Q: What is the starting design, and how does it sit on its target?

The target, a HIT domain-containing protein from Streptomyces: MATLFSRIIAGELPGRFVWQDPEVTAFLTIAPLRPGHTLVVPRREVDRWTDADGALLARCFEVAQAIGQGVQRAWDAPRAGVVIAGFEVPHLHIHVAPVWDMSDFDFSKAKPEEDQSALDEAAAKLRAALLELGYEQARDTGPEL

The starting minibinder, 63 residues long: MELELEKEFTFEEFKKEMRERGALWLFQFLMKVKSKLMVQVGRDEYLFVDKEKEMVYSYREIN

A: The binder's second helix lays Trp25 and Phe29 against a hydrophobic patch that includes the target's Leu4, Ile8 and Ile30. Its second strand runs along the target's N-terminus, with Gln40 making backbone hydrogen bonds to the target's Ala2 and Leu4. All structures and outcomes here are computed predictions, judged at the interface, and none is measured.

Q: What happens when the binder's Trp25 goes to Met?

A: The replacement is predicted to be highly advantageous, and the mutant becomes the parent sequence. Trp25 lay against the target's Leu4, Ile30 and Pro112, whereas Met25 reaches Phe5, Leu39 and Glu88. The backbones of binder residues 24 and 25 now hydrogen-bond to that glutamate, and binder Lys15 forms a salt bridge with target Glu113. The slimmer, flexible side chain probably lets the helix settle into a new position.

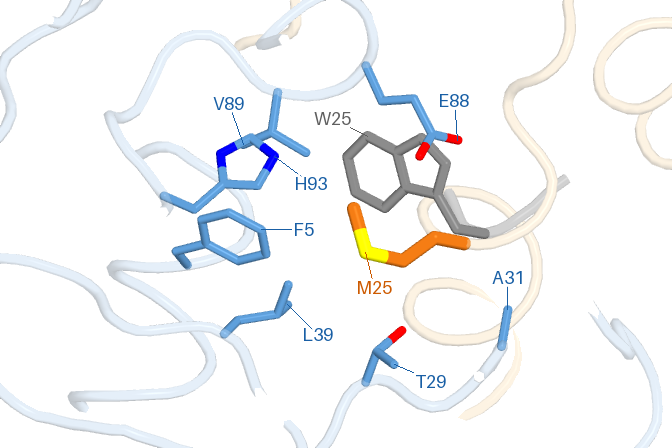
Trp25 to Met near the target's Phe5, Leu39 and Glu88, with the old binder laid onto the new pose, the old side chain gray, the new one orange and target residues blue. The close-ups each come from a single predicted structure, whose polar contacts are dashed; the description keeps to bonds found in a majority of the models.

Q: And Leu37 to Met, in the second strand?

A: This mutant is less likely to bind, by the model. Met37 keeps leucine's contacts with the target's Arg7 and Leu13 and adds Glu12, but the binder's Leu26 and Leu30 both lose touch with target Leu4. The gain at the strand may come at the helix's expense, so Leu37 stays.

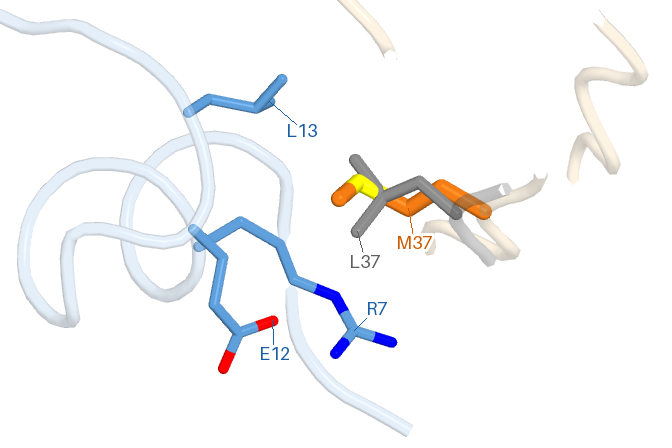
Leu37 to Met beside the target's Arg7, Glu12 and Leu13.

Q: What about Phe29 to Tyr, in the second helix?

A: It is predicted to be very damaging. Phe29 touches the target's Leu4, Ile8, Phe27, Thr29 and Ile30. Tyr29 loses Phe27 and Thr29, and binder Leu26, Leu30 and Lys32 shed contacts too. The added hydroxyl may be hard to accommodate in this largely nonpolar pocket.

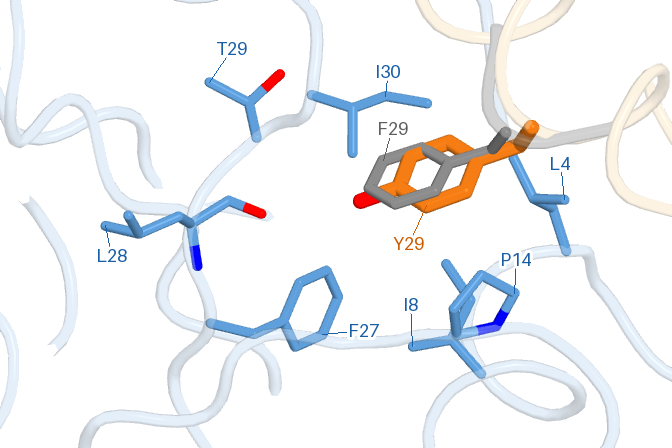
Phe29 to Tyr among the target's Leu4, Ile8, Phe27, Thr29 and Ile30.

Q: How does Val39 to Tyr fare?

A: By the model, binding becomes far less likely, and no reliable pose emerges. In the parent sequence, Val39 rests against the target's Thr3. Valine suits a strand, and a large ring could crowd this strand's approach to the target's N-terminus.

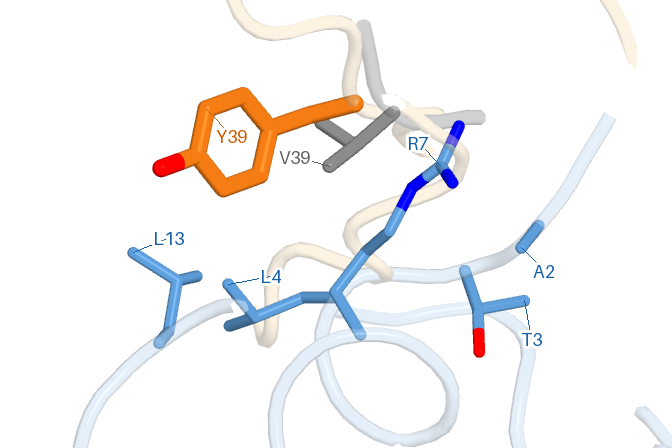
Val39 to Tyr, laid onto the parent's pose, near the target's Ala2, Thr3 and Leu4.

Q: What does Leu26 to Ile do?

A: The prediction is severely damaging, with the binder's placement left uncertain. Leu26 touches the target's Leu4 and hydrogen-bonds through its backbone to Glu88. Isoleucine is the same size but branches next to the backbone, which could disturb either that packing or the start of the helix.

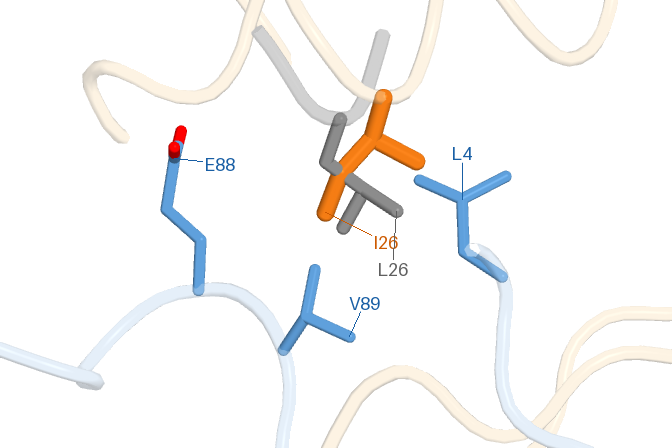
Leu26 to Ile near the target's Leu4, Glu88 and Val89.

Q: And Leu24 to Asp, near the start of that helix?

A: This mutant is much less likely to bind, according to the model, which cannot place it with confidence. Leu24 lies against the target's Pro112, with its backbone bonded to Glu88. Aspartate gives up a nonpolar surface and brings a negative charge close to that glutamate, plausibly repelling it.

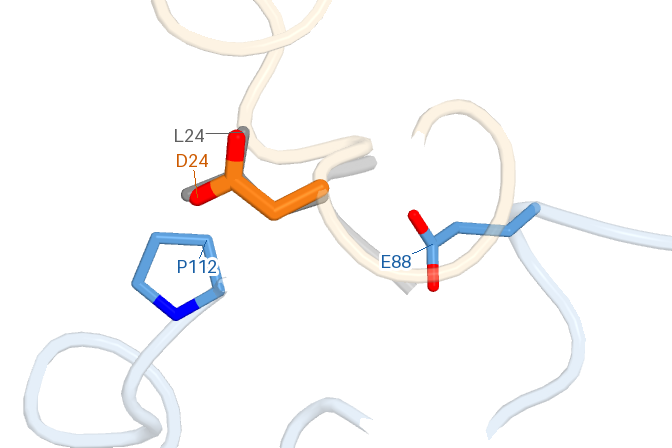
Leu24 to Asp beside the target's Glu88 and Pro112.

Q: What comes of Gln28 to Glu?

A: It is predicted to be strongly damaging, and the pose becomes unreliable. Gln28 touches the target's Ile30 and Pro112 and hydrogen-bonds to the proline's backbone. Glutamate has nearly the same shape but cannot donate a hydrogen bond to that carbonyl, and the target's nearby Glu113 may also repel it.

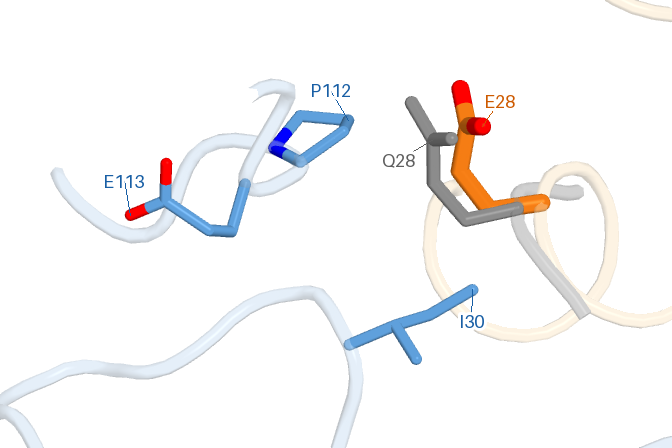
Gln28 to Glu near the target's Ile30, Pro112 and Glu113.

Q: A turn further along the helix, what about Lys32 to Ile?

A: The model makes binding far less likely and settles on no trustworthy arrangement. Lys32 rests on the target's Pro14 and Ile30. Lysine can offer its long hydrocarbon stem while keeping its charge in water, a reach that the shorter, branched isoleucine probably lacks.

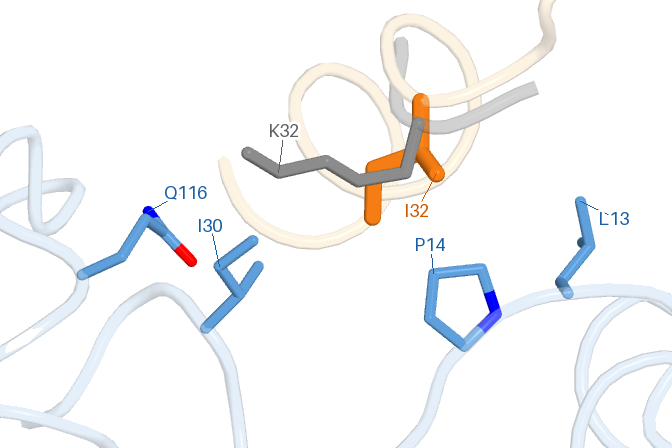
Lys32 to Ile near the target's Leu13, Pro14 and Ile30.

Q: Back at position 25, what does Met25 to Thr do?

A: The replacement is predicted to be highly damaging, leaving no dependable pose. Met25 extends to the target's Phe5 and Leu39. Short, polar threonine would probably leave that space unfilled, and it is also less comfortable in a helix.

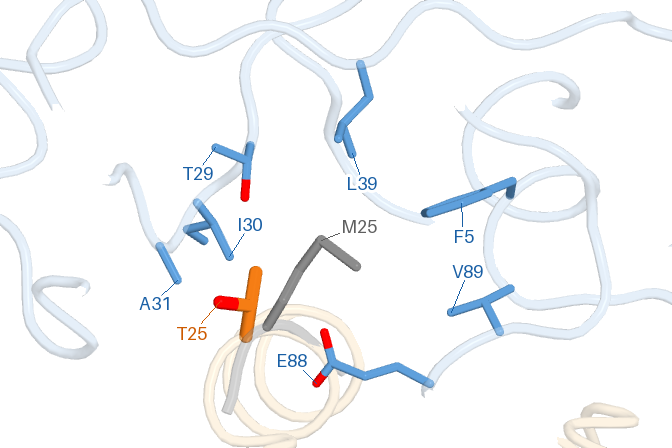
Met25 to Thr, laid onto the parent's pose, near the target's Phe5, Leu39 and Glu88.

Q: And Met25 to Phe?

A: Binding is much less likely here too, by the model, and the placement is again uncertain. Phenylalanine is hydrophobic, but its rigid ring may not fit where methionine threads toward the target's Phe5 and Leu39. With tryptophan and threonine also faring worse, the site seems to need both length and flexibility.

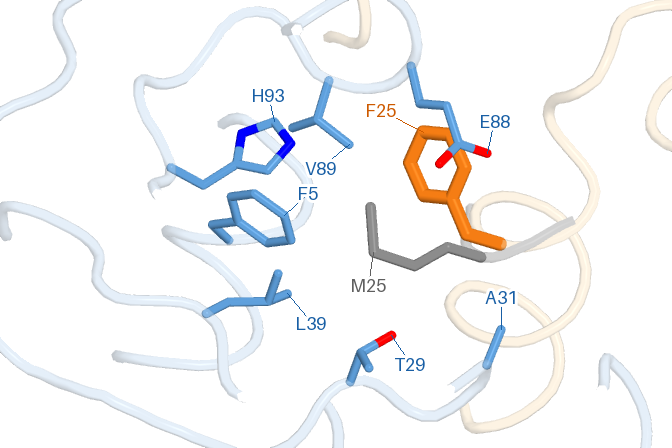
Met25 to Phe, laid onto the parent's pose, near the target's Phe5, Leu39 and His93.

Q: How does Leu30 to Trp turn out?

A: It is very damaging in the prediction, which gives no convincing complex. Leu30 joins its helix neighbours Leu26 and Phe29 around the target's Leu4. A bulky indole might crowd that cluster or upset the binder's own fold.

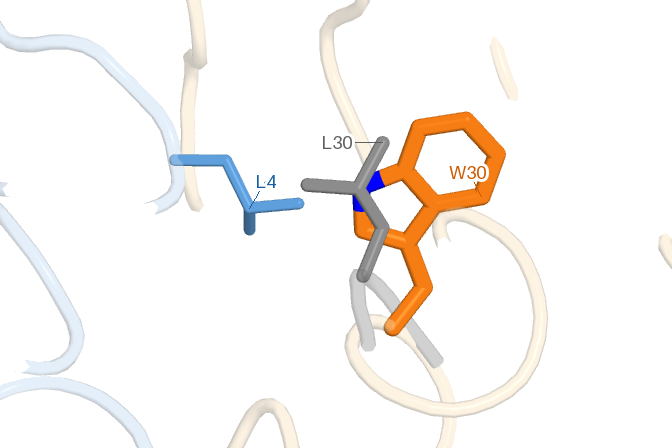
Leu30 to Trp beside the target's Leu4.

Q: What about Leu37 to Glu?

A: The mutant is far less likely to bind, by the model, and its position cannot be trusted. Leu37 lies on the target's Arg7 and Leu13. Glutamate could in principle pair with the arginine, but it sacrifices hydrophobic packing and sits near the target's Glu12. Since methionine also falls short, leucine's shape probably matters as well.

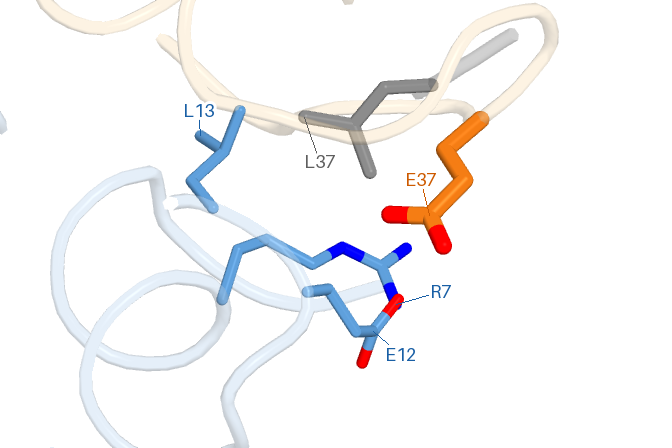
Leu37 to Glu, laid onto the parent's pose, beside the target's Arg7, Glu12 and Leu13.

Q: And Leu24 to Val?

A: This is predicted to be tolerated, with about the same result as the parent sequence, which is kept. Val24 retains the backbone bond to the target's Glu88 but no longer reaches Pro112, and the salt bridge from binder Lys15 to target Glu113 disappears. Those two contacts seem dispensable, suggesting that aspartate's trouble here is mostly its charge.

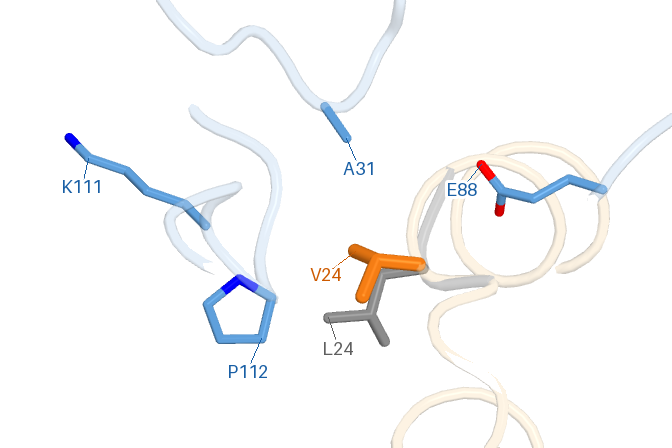
Leu24 to Val near the target's Ala31, Glu88 and Pro112.

Q: What happens with Val41 to Leu, in the loop after the second strand?

A: The model finds it severely damaging and yields no reliable pose. Val41 only grazes the target's Glu88 and Pro90, so its contacts do not explain so large an effect. There may be little room for a longer side chain.

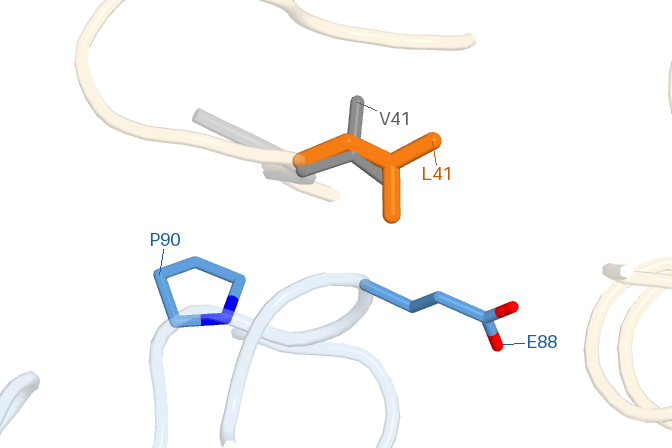
Val41 to Leu near the target's Glu88 and Pro90.

Q: And Gly22 to Tyr, in the loop before the second helix?

A: By the model, this mutant is much less likely to bind, and where it would sit is unclear. Gly22 makes only glancing contact with the target's Glu88. Glycine allows backbone angles that other residues resist, so tyrosine might distort the turn that presents the helix to that glutamate.

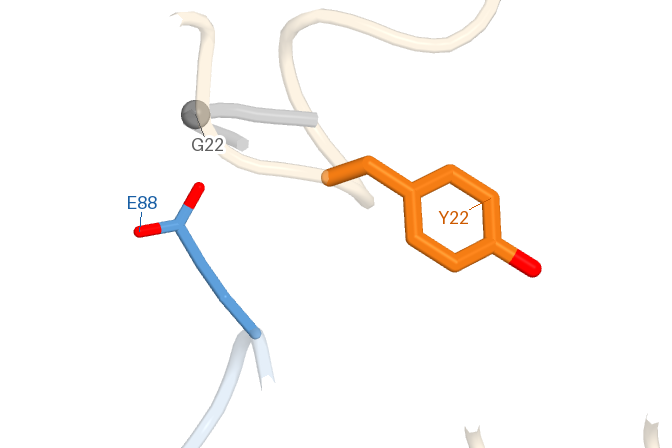
Gly22 to Tyr, laid onto the parent's pose, near the target's Glu88.

Q: What does Gln40 to Arg do in the second strand?

A: It is predicted to be advantageous, and Arg40 joins Met25 in the parent sequence. The backbone hydrogen bond to the target's Ala2 remains, while the new side chain forms a salt bridge with the target's Glu45. That charge pair, which neutral glutamine cannot make, is the likely source of the gain.

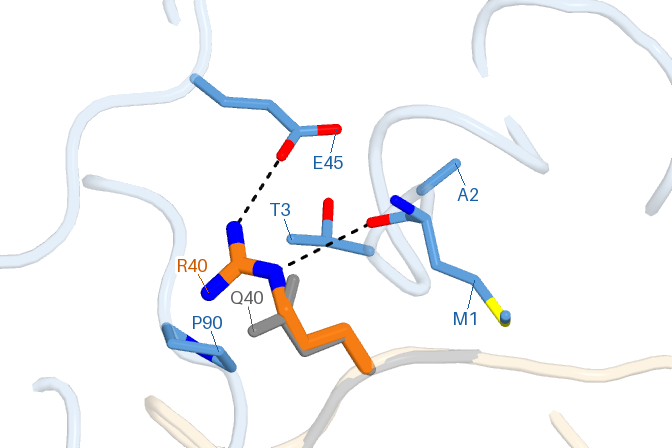
Gln40 to Arg near the target's Ala2, Thr3 and Glu45.

Q: What about Phe29 to Trp?

A: This mutant is more likely to bind, by the model, and becomes the parent sequence. Trp29 keeps all of phenylalanine's partners, adds the target's Phe5 and Leu39, and hydrogen-bonds to the backbone of Pro14, although binder Gln28 and Val39 each give up a contact. So the pocket evidently has room for a larger ring. The indole's NH finds a partner, which tyrosine's differently placed hydroxyl apparently does not.

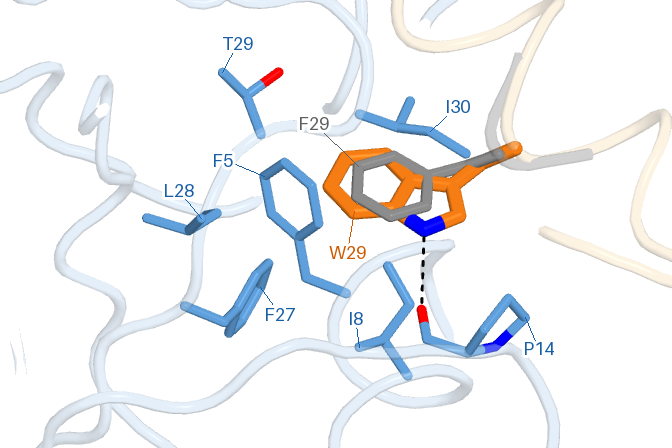
Phe29 to Trp among the target's Phe5, Ile8, Pro14, Phe27 and Ile30.

Q: And Leu24 to Ile?

A: The replacement is predicted to be tolerated, with no clear gain, so leucine stays. In this parent sequence, Leu24 touches the target's Ala31, Ala110 and Pro112. Ile24 loses Ala110 but keeps the others and the backbone bond to Glu88. As with valine, the exact nonpolar shape seems to matter little.

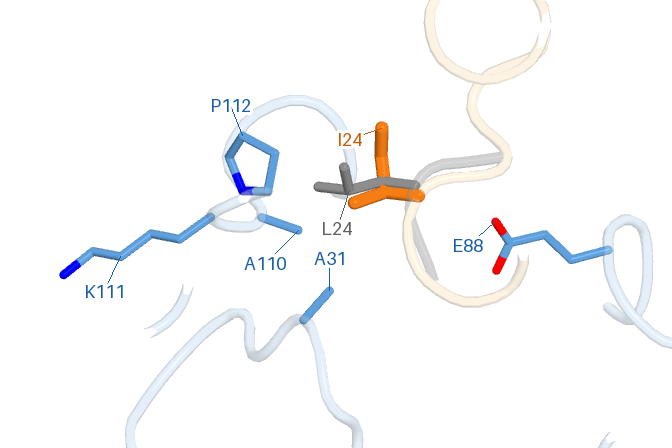
Leu24 to Ile near the target's Ala31, Glu88, Ala110 and Pro112.

Q: Which design comes out best overall?

A: The one carrying Trp25 to Met, Gln40 to Arg and Phe29 to Trp. It is predicted to be far more likely to bind than the starting design, and its interface is modelled with confidence.

Its sequence: MELELEKEFTFEEFKKEMRERGALMLFQWLMKVKSKLMVRVGRDEYLFVDKEKEMVYSYREIN

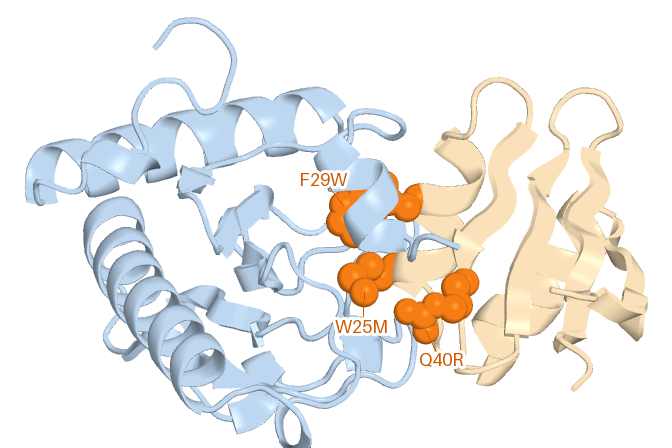
The whole final complex, with the target pale blue, the binder pale orange and the side chains that differ from the start as orange spheres.

Q: What does this target want from a binder?

A: The predictions favor a helix that fills the hydrophobic patch around the target's Leu4, Phe5, Ile8 and Ile30. On the binder, that means slender, flexible Met25 and large, hydrogen-bonding Trp29, with leucines kept at 26 and 30. The backbone at binder positions 23 to 25 bonds to the target's Glu88, and position 24 accepts leucine, valine or isoleucine. Further along, the model prefers Gln28 as a donor to the target's backbone at Lys111 and Pro112, and long Lys32 against its Pro14 and Ile30.

Along the strand, the predictions favor binder Leu37 against the target's Arg7 and Leu13, and positively charged Arg40, which bonds through its backbone to the target's Ala2 and pairs with Glu45.

They argue against acidic residues at binder positions 24, 28 and 37, rings or threonine at 25, tyrosine at 29, isoleucine at 26 or 32, and added bulk at 22, 30, 39 or 41. Most of those mutants have no reliable pose, so the reasons behind these warnings remain inferences.